# Redesigning a nanobody against a sulfur carrier protein

The target is the bacterial molybdopterin synthase sulfur carrier subunit.

Target sequence: MVKVKIPHFLRSKGEQEIELEATDIRELIEKLEERIHGVKSIIYDEKGDLNPFINIFVNDEDIRFLEGLDTKLKDGDKILIMPAIAGGDEN

Starting nanobody, numbered sequentially rather than by an antibody scheme: QVQLVESGGGLVQAGGSLRLSCAASGSISSITQYGWYRQAPGKERELVAAIRRSKDLTYYADSVKGRFTISRDNAKNTVYLQMNSLKPEDTAVYYCAAVDLEDEETYWGQGTQVTVSS

Predicted complex (target, then binder):
């Protein structure tokens, strides 16, 4: 089981954290899609690569510094999905 | 709060080089990583390179591998992007970003224009 902290813009049921069985990040995203419809279209770009405005951390390490979407997961891992865009509007 | 200020952009001939700088200030002790993004006219902003603040870990987009080098000087709280063998398709506004995991925030600079002429 891994624990996934869900960013506010993905919370359809108000859950802040979800426990899932997954062996890598690709499988994690598949399992998240089953719980939260539309998550794949936000996390992946048109080419099926990680959206540059989404950061995914495994135990506080960005998966881009690991094996990307093929990063392996183990029991007790903590996943943070975080948007890269600050607040939006220029004042 | 983190402030980021980019510099070093300009006009350069194809095949040339530029070095971008991004100076970070404010509450910077909890920044975990820096990134350089770029946005060409009419295109979506894309991630170019990223660097871990406290470790020698880097990431590069395929389009810039072997040509661009991200680096940092933590004593000056500055991150750099050395851009070599520049091509017209590298023309874009380049943005510096910093990730703070304690705040769960990403901070952005105002951008610096890079124009590569053929």

Every structure and binding outcome here is a computed prediction, and none has been measured.

## Trial 1: Q33V and T58D

In the binder's CDR1, Gln33 hydrogen-bonds to the target's Asp62 and rests against its Phe57 and Phe65. Binder Thr58, in CDR2, only grazes Phe65. Are Q33V and T58D predicted to favour binding?

No, they are strongly unfavourable, and the starting sequence remains the working design. The complex cannot be modelled reliably, so the new contacts are unknown. Valine cannot make glutamine's side-chain hydrogen bond, which may be part of the cost.

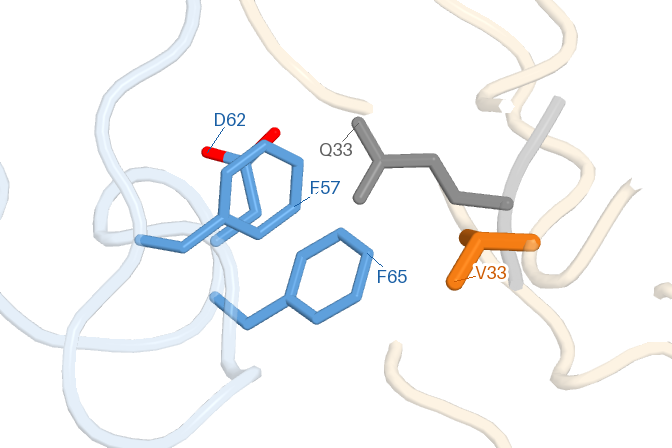
Position 33 is shown for Q33V, with the old side chain gray, the new one orange, and target Phe57, Asp62 and Phe65 blue. Here and below, any dashes link polar atoms that lie close in one sampled model; the discussion ignores those that don't recur across predictions.

## Trial 2: R52K, T58H and T106I

Binder Arg52, in CDR2, forms a salt bridge with target Glu61 and leans on Phe65, which binder Thr58 brushes. Thr106, in CDR3, meets target Ala84. Is this variant expected to bind worse?

Yes, worse, so it is set aside. Lys52 keeps both partners, His58 stays peripheral, and Ile106 adds target Met82. However, binder Lys55 loses its own salt bridge to Glu61, which may outweigh the added hydrophobic contact.

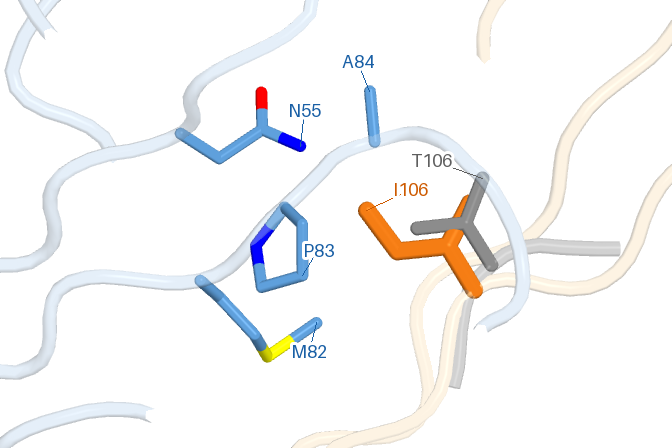
T106I is shown with target Asn55, Met82, Pro83 and Ala84.

## Trial 3: L57P and Y59N

Binder Leu57 and Tyr59, both in CDR2, lie against target Phe65, and the tyrosine also covers target Arg64. Are these replacements a good or bad idea for binding?

A bad idea: predicted affinity drops sharply. Pro57 hardly reaches Phe65, while Asn59 still touches it but trades packing on Arg64 for a backbone hydrogen bond. The binder's Lys55 bridge also goes. Stripping nonpolar surface from around Phe65 probably hurts, and proline may distort the strand.

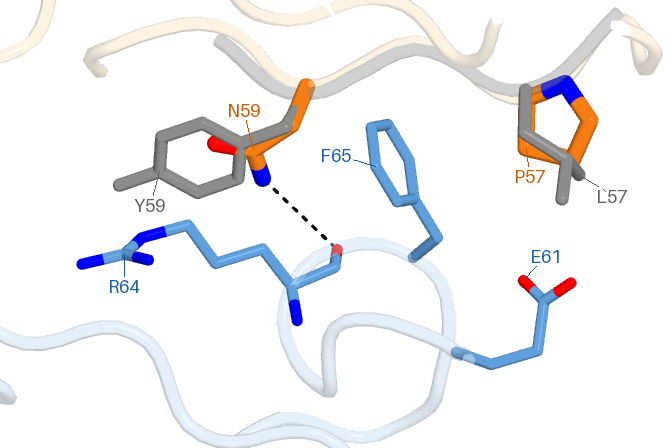
Y59N and L57P are shown with target Glu61, Arg64 and Phe65.

## Trial 4: A50L and R52H

The binder's small Ala50, in CDR2, touches only target Phe65. Binder Arg52 touches that ring too and pairs with target Glu61. Do these replacements make the modelled association less stable?

No, it becomes more stable, and this variant is now the working design. Leu50 reaches both Arg64 and Phe65. His52 keeps Phe65 but gives up the salt bridge, and binder Tyr37 loses a hydrogen bond to the backbone of target Pro52. Fuller packing against this short helix plausibly compensates, though neither replacement is tested alone.

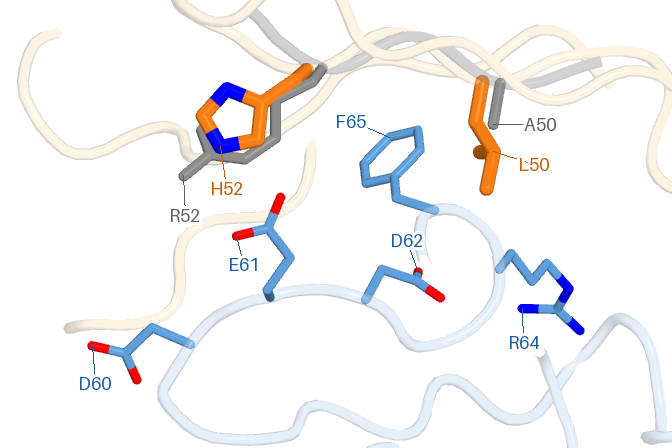
R52H and A50L are shown with target Asp60, Glu61, Asp62, Arg64 and Phe65.

## Trial 5: I51F and Y59H

Binder Ile51, in CDR2, has only a glancing contact with target Phe65, whereas Tyr59 lies across target Arg64 and Phe65. Is predicted binding tightened or loosened?

Loosened, by the look of it, so the working design stands. Phe51 remains marginal, and His59 keeps both partners while adding a hydrogen bond to the Arg64 backbone. These contacts do not explain the decline.

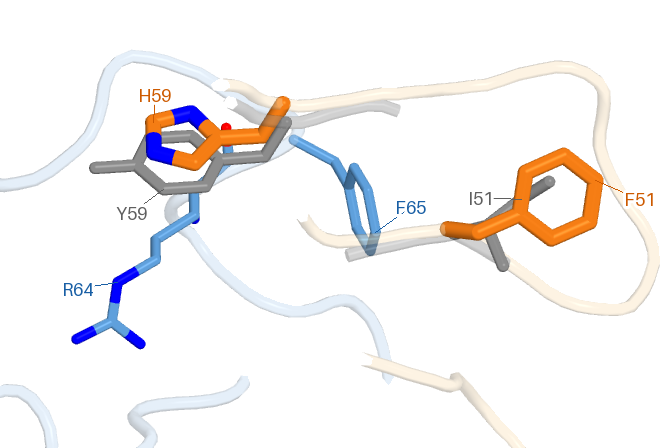
Y59H and I51F are shown with target Arg64 and Phe65.

## Trial 6: H52W and Y59Q

Binder His52 and Tyr59 share target Phe65, with the tyrosine extending to target Arg64. Is this variant predicted to improve on the working design?

No, it is a large step backward. Trp52 touches Glu61 as well as Phe65. Gln59 stays on Phe65 but, like asparagine earlier, exchanges Arg64 packing for a backbone hydrogen bond. That bond seems a poor substitute for a broad ring, although tryptophan's bulk could also contribute.

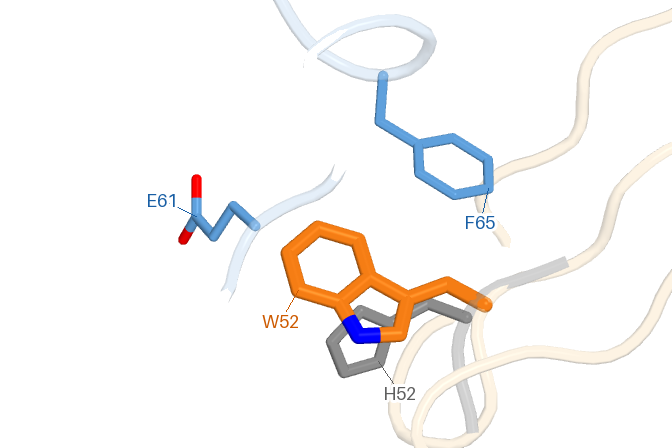
H52W is shown with target Glu61 and Phe65.

## Trial 7: Q33R, I51L and L57I

Binder Gln33 sits against target Phe57 and Phe65 and hydrogen-bonds to Asp62. Binder Leu57 presses on Phe65, while Ile51 skims it. Would this combination be favourable for predicted binding?

No, it is very unfavourable. Arg33 forms a salt bridge with Asp62 and a hydrogen bond to target Asn55, but leaves Phe57 and approaches the target's positive Arg64. Leu51 and Ile57 contact the target much as their predecessors do. Binder His52 gains a hydrogen bond to target Glu61 as Lys55 loses its bridge. Repulsion and lost contacts may outweigh the gains.

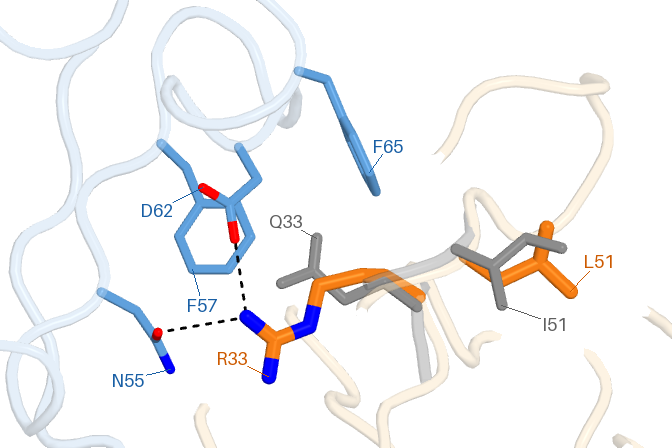
Q33R and I51L are shown with target Asn55, Phe57, Asp62 and Phe65.

## Trial 8: L50R and L101I

Binder Leu50 nestles against target Arg64 and Phe65, and Leu101, in CDR3, meets target Phe57 and Asp60. Is this variant going to bind worse in the prediction?

Yes, and it is dropped. Arg50 bonds to target Asn55 and Asp62 but puts positive charge beside Arg64, and binder Tyr59 slips off Phe65. Ile101 keeps its partners and adds target Leu80. Again, reaching Asp62 with arginine probably carries a penalty from neighbouring Arg64.

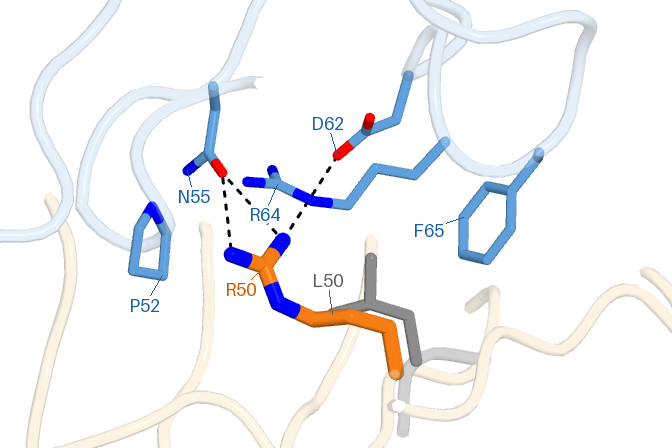
L50R is shown with target Pro52, Asn55, Asp62, Arg64 and Phe65.

## Trial 9: H52W, L57I and T58E

Binder His52 and Leu57 both rest on target Phe65, with Thr58 at its fringe. For binding, is changing all three a good idea or a bad one?

A bad one, with a steep fall in computed affinity. Trp52 spreads across target Asp60, Glu61 and Phe65, Ile57 keeps Phe65, and Glu58 remains peripheral. Binder Lys55 no longer pairs with Glu61. Tryptophan may crowd this acidic loop, though the other replacements could share responsibility.

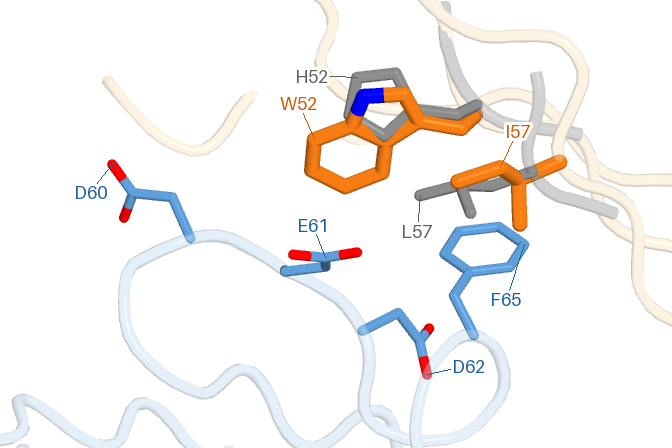
H52W and L57I are shown with target Asp60, Glu61, Asp62 and Phe65.

## Trial 10: Q33D and L50A

Binder Gln33 touches target Phe57, Phe65 and Asp62, hydrogen-bonding to the last, while Leu50 spans target Arg64 and Phe65. Does the predicted association become less stable?

Yes, much less. Asp33 keeps only the Phe65 packing and sets a negative charge near Asp62, while Ala50 falls short of Arg64. Charge repulsion and a less filled interface are both plausible causes.

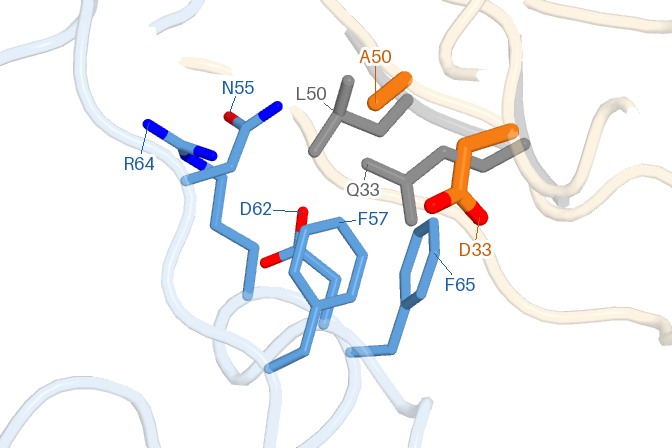
Q33D and L50A are shown with target Asn55, Phe57, Asp62, Arg64 and Phe65.

## Trial 11: D100N, L101F and E105S

In the binder's CDR3, Asp100 and Glu105 just graze target Met82, and Leu101 lies on target Phe57 and Asp60. Do these replacements tighten or loosen modelled binding?

They appear to loosen it. Phe101 adds target Asn59 and Leu80, Asn100 has no lasting contact, and Ser105 stays marginal. Binder Thr106 and Trp108 both leave target Ala84, suggesting that gains at one end of the loop come with a shift at the other.

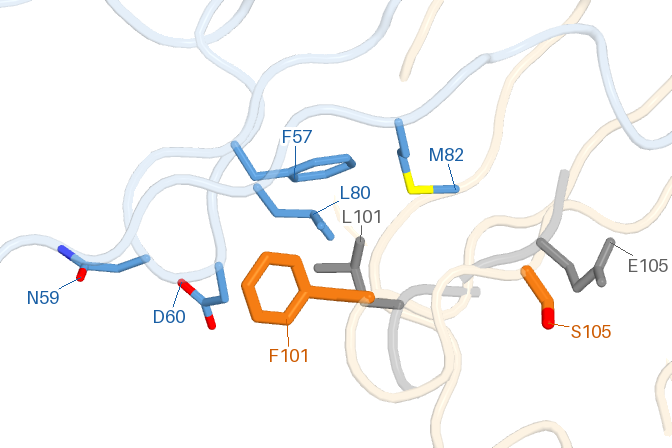
L101F and E105S are shown with target Phe57, Asn59, Asp60, Leu80 and Met82.

## Trial 12: I51V, K55A and V99I

Binder Lys55, in CDR2, pairs with target Glu61, and Ile51 brushes target Phe65. Val99, in CDR3, sits on the target's strand residues Phe57 and Met82. Is this variant an expected improvement?

No, it is a step backward. Val51 and Ile99 keep the same contacts, but Ala55 has no stable partner. Removal of the salt bridge is the likeliest explanation.

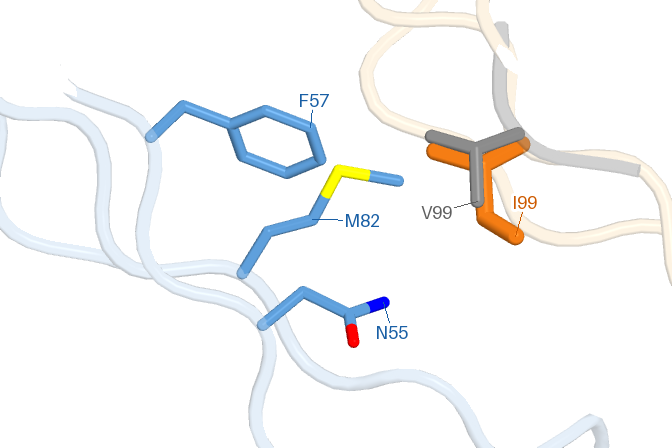
V99I is shown with target Asn55, Phe57 and Met82.

## Trial 13: H52V, T58I and E105L

Binder His52 leans on target Phe65, while Thr58 and Glu105 scarcely reach target Phe65 and Met82, respectively. Are these three hydrophobic replacements predicted to be favourable?

No, they are markedly unfavourable. Val52 keeps Phe65, and Ile58 and Leu105 remain at the edges. Binder Gln33 loses Phe65, and Lys55 loses its bridge to target Glu61. The added nonpolar surface seems to find little to bury itself against while existing contacts are disturbed.

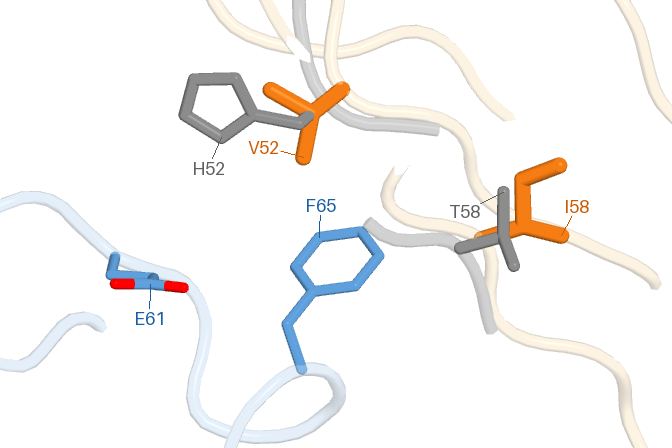
H52V and T58I are shown with target Glu61 and Phe65.

## Trial 14: T32H, Q33V and K55R

Binder Thr32, in CDR1, lightly touches target Asp60. Binder Gln33 engages target Phe57, Asp62 and Phe65, and Lys55 pairs with target Glu61. Is this variant expected to bind worse?

Yes, far worse. His32 packs against Asp60 and hydrogen-bonds to its backbone, and Arg55 preserves the salt bridge. Val33, however, retains only Phe65. Every variant that replaces Gln33 has fared very badly, so its loss is the leading suspect.

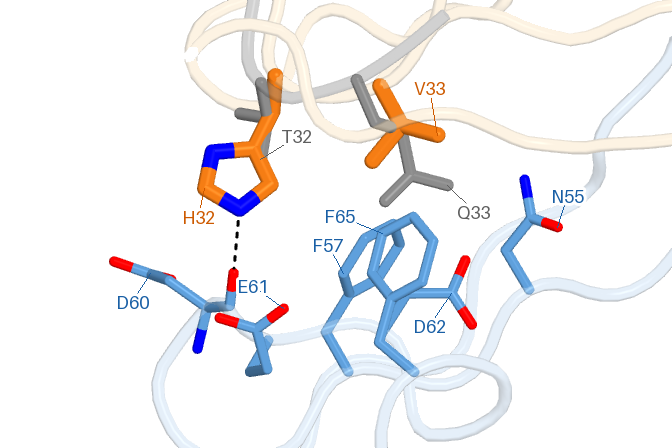
Q33V and T32H are shown with target Asn55, Phe57, Asp60, Glu61, Asp62 and Phe65.

## Trial 15: L50I, I51L and V99I

Binder Leu50 contacts target Arg64 and Phe65, Ile51 skims Phe65, and Val99 meets target Phe57 and Met82. Are these conservative replacements a good or bad idea?

A bad idea, as predicted binding drops. All three keep their partners, and Ile99 adds target Asn55, but binder Gln33 and Tyr59 both lose Phe65. The fit around that ring may depend on side-chain branching as well as size.

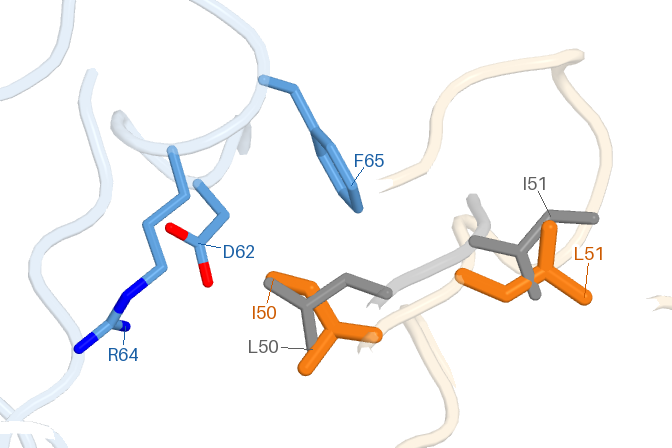
L50I and I51L are shown with target Asp62, Arg64 and Phe65.

## Trial 16: H52M, Y59W and V99F

Binder His52 touches target Phe65, Tyr59 covers target Arg64 and Phe65, and Val99 rests on target Phe57 and Met82. Do these larger side chains make the computed association less stable?

Yes, by a wide margin. Met52 adds target Glu61, and Trp59 keeps both of tyrosine's partners. Phe99 holds Met82 but moves from Phe57 to target Ala84. It may be too bulky for valine's place, though the cause is not isolated.

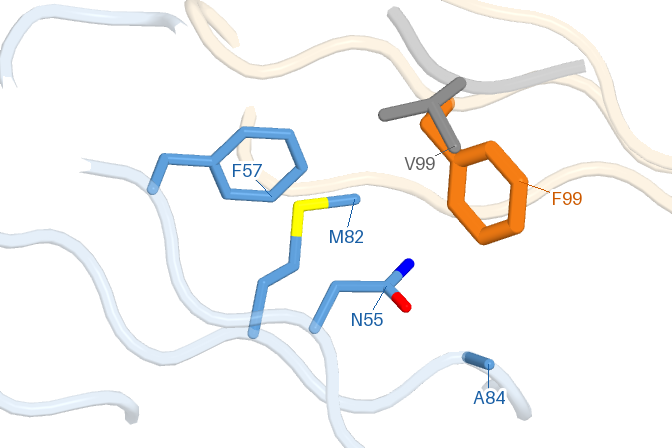
V99F is shown with target Asn55, Phe57, Met82 and Ala84.

## Trial 17: T32K, L50M and Y59W

Binder Thr32 only brushes target Asp60, while Leu50 and Tyr59 both lie against target Arg64 and Phe65. Is predicted binding tightened or loosened?

Tightened, and all three replacements enter the working design. Lys32 packs against Asp60, hydrogen-bonds to its backbone and forms a salt bridge with target Glu61. Met50 adds target Asp62, while Trp59 keeps Arg64 and Phe65. Binder His52 gains a hydrogen bond to Glu61, and Tyr37 regains its bond to target Pro52.

Positive charge likely suits the acidic loop, and flexible methionine can fill space near Arg64 without repelling it. The credit cannot be divided, but Trp59 evidently can belong to an improved design.

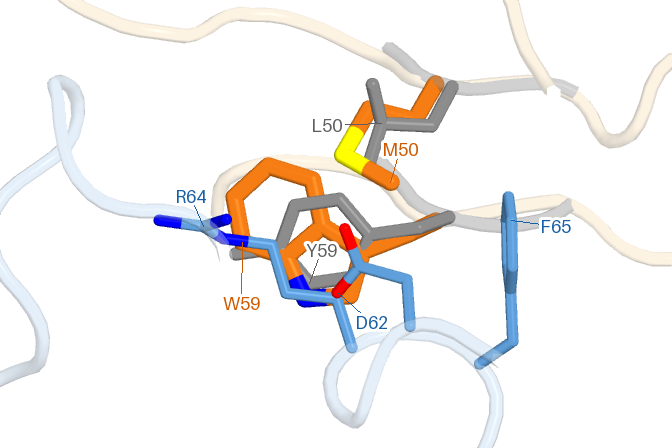
L50M and Y59W are shown with target Asp62, Arg64 and Phe65.

## What this target wants from a binder

The best design comes from trial 17 and differs from the start by T32K, A50M, R52H and Y59W. It is predicted to bind better than the starting nanobody, with a confidently modelled interface.

Final sequence: QVQLVESGGGLVQAGGSLRLSCAASGSISSIKQYGWYRQAPGKERELVAMIHRSKDLTWYADSVKGRFTISRDNAKNTVYLQMNSLKPEDTAVYYCAAVDLEDEETYWGQGTQVTVSS

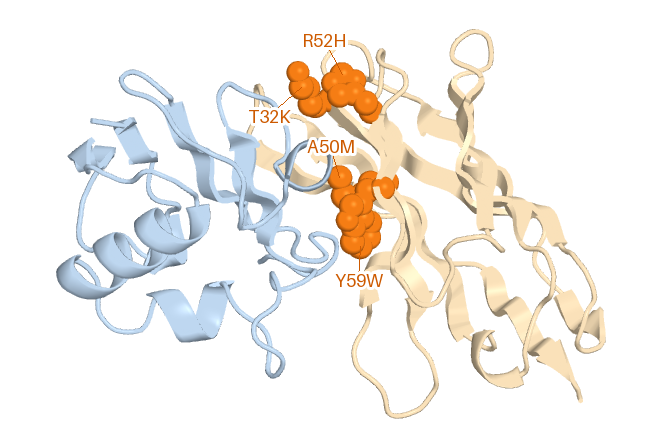
The whole final complex shows the target in pale blue, the binder in pale orange, and side chains that differ from the start as orange spheres.

The predictions favour close packing around target Arg64 and Phe65: methionine or leucine at binder position 50, histidine at 52, leucine at 57 and a large aromatic ring at 59. They favour keeping binder Gln33, whose neutral amide bonds to target Asp62 beside Phe57 and Phe65. Target Asp60 and Glu61 appear to welcome positive partners, supplied by binder Lys32 and Lys55.

Elsewhere, binder Val99 and Leu101 cover the target's Phe57 and Met82 patch, and Glu104 pairs with target Lys5. Binder Thr106 and the framework residues Tyr37, Arg45 and Trp108 hold the target loops at Pro52–Phe53 and Ala84–Ala86, although only Thr106 among these was varied.

The predictions discourage arginine near target Arg64, an acid beside Asp62, smaller polar residues at binder position 59, extra bulk at 99, tryptophan at 52 and loss of the Lys55 bridge. Replacements at the marginal binder positions 51, 58 and 105 show no benefit. Because every trial combines replacements, these preferences remain inferences, and a new contact is best judged alongside whatever it displaces.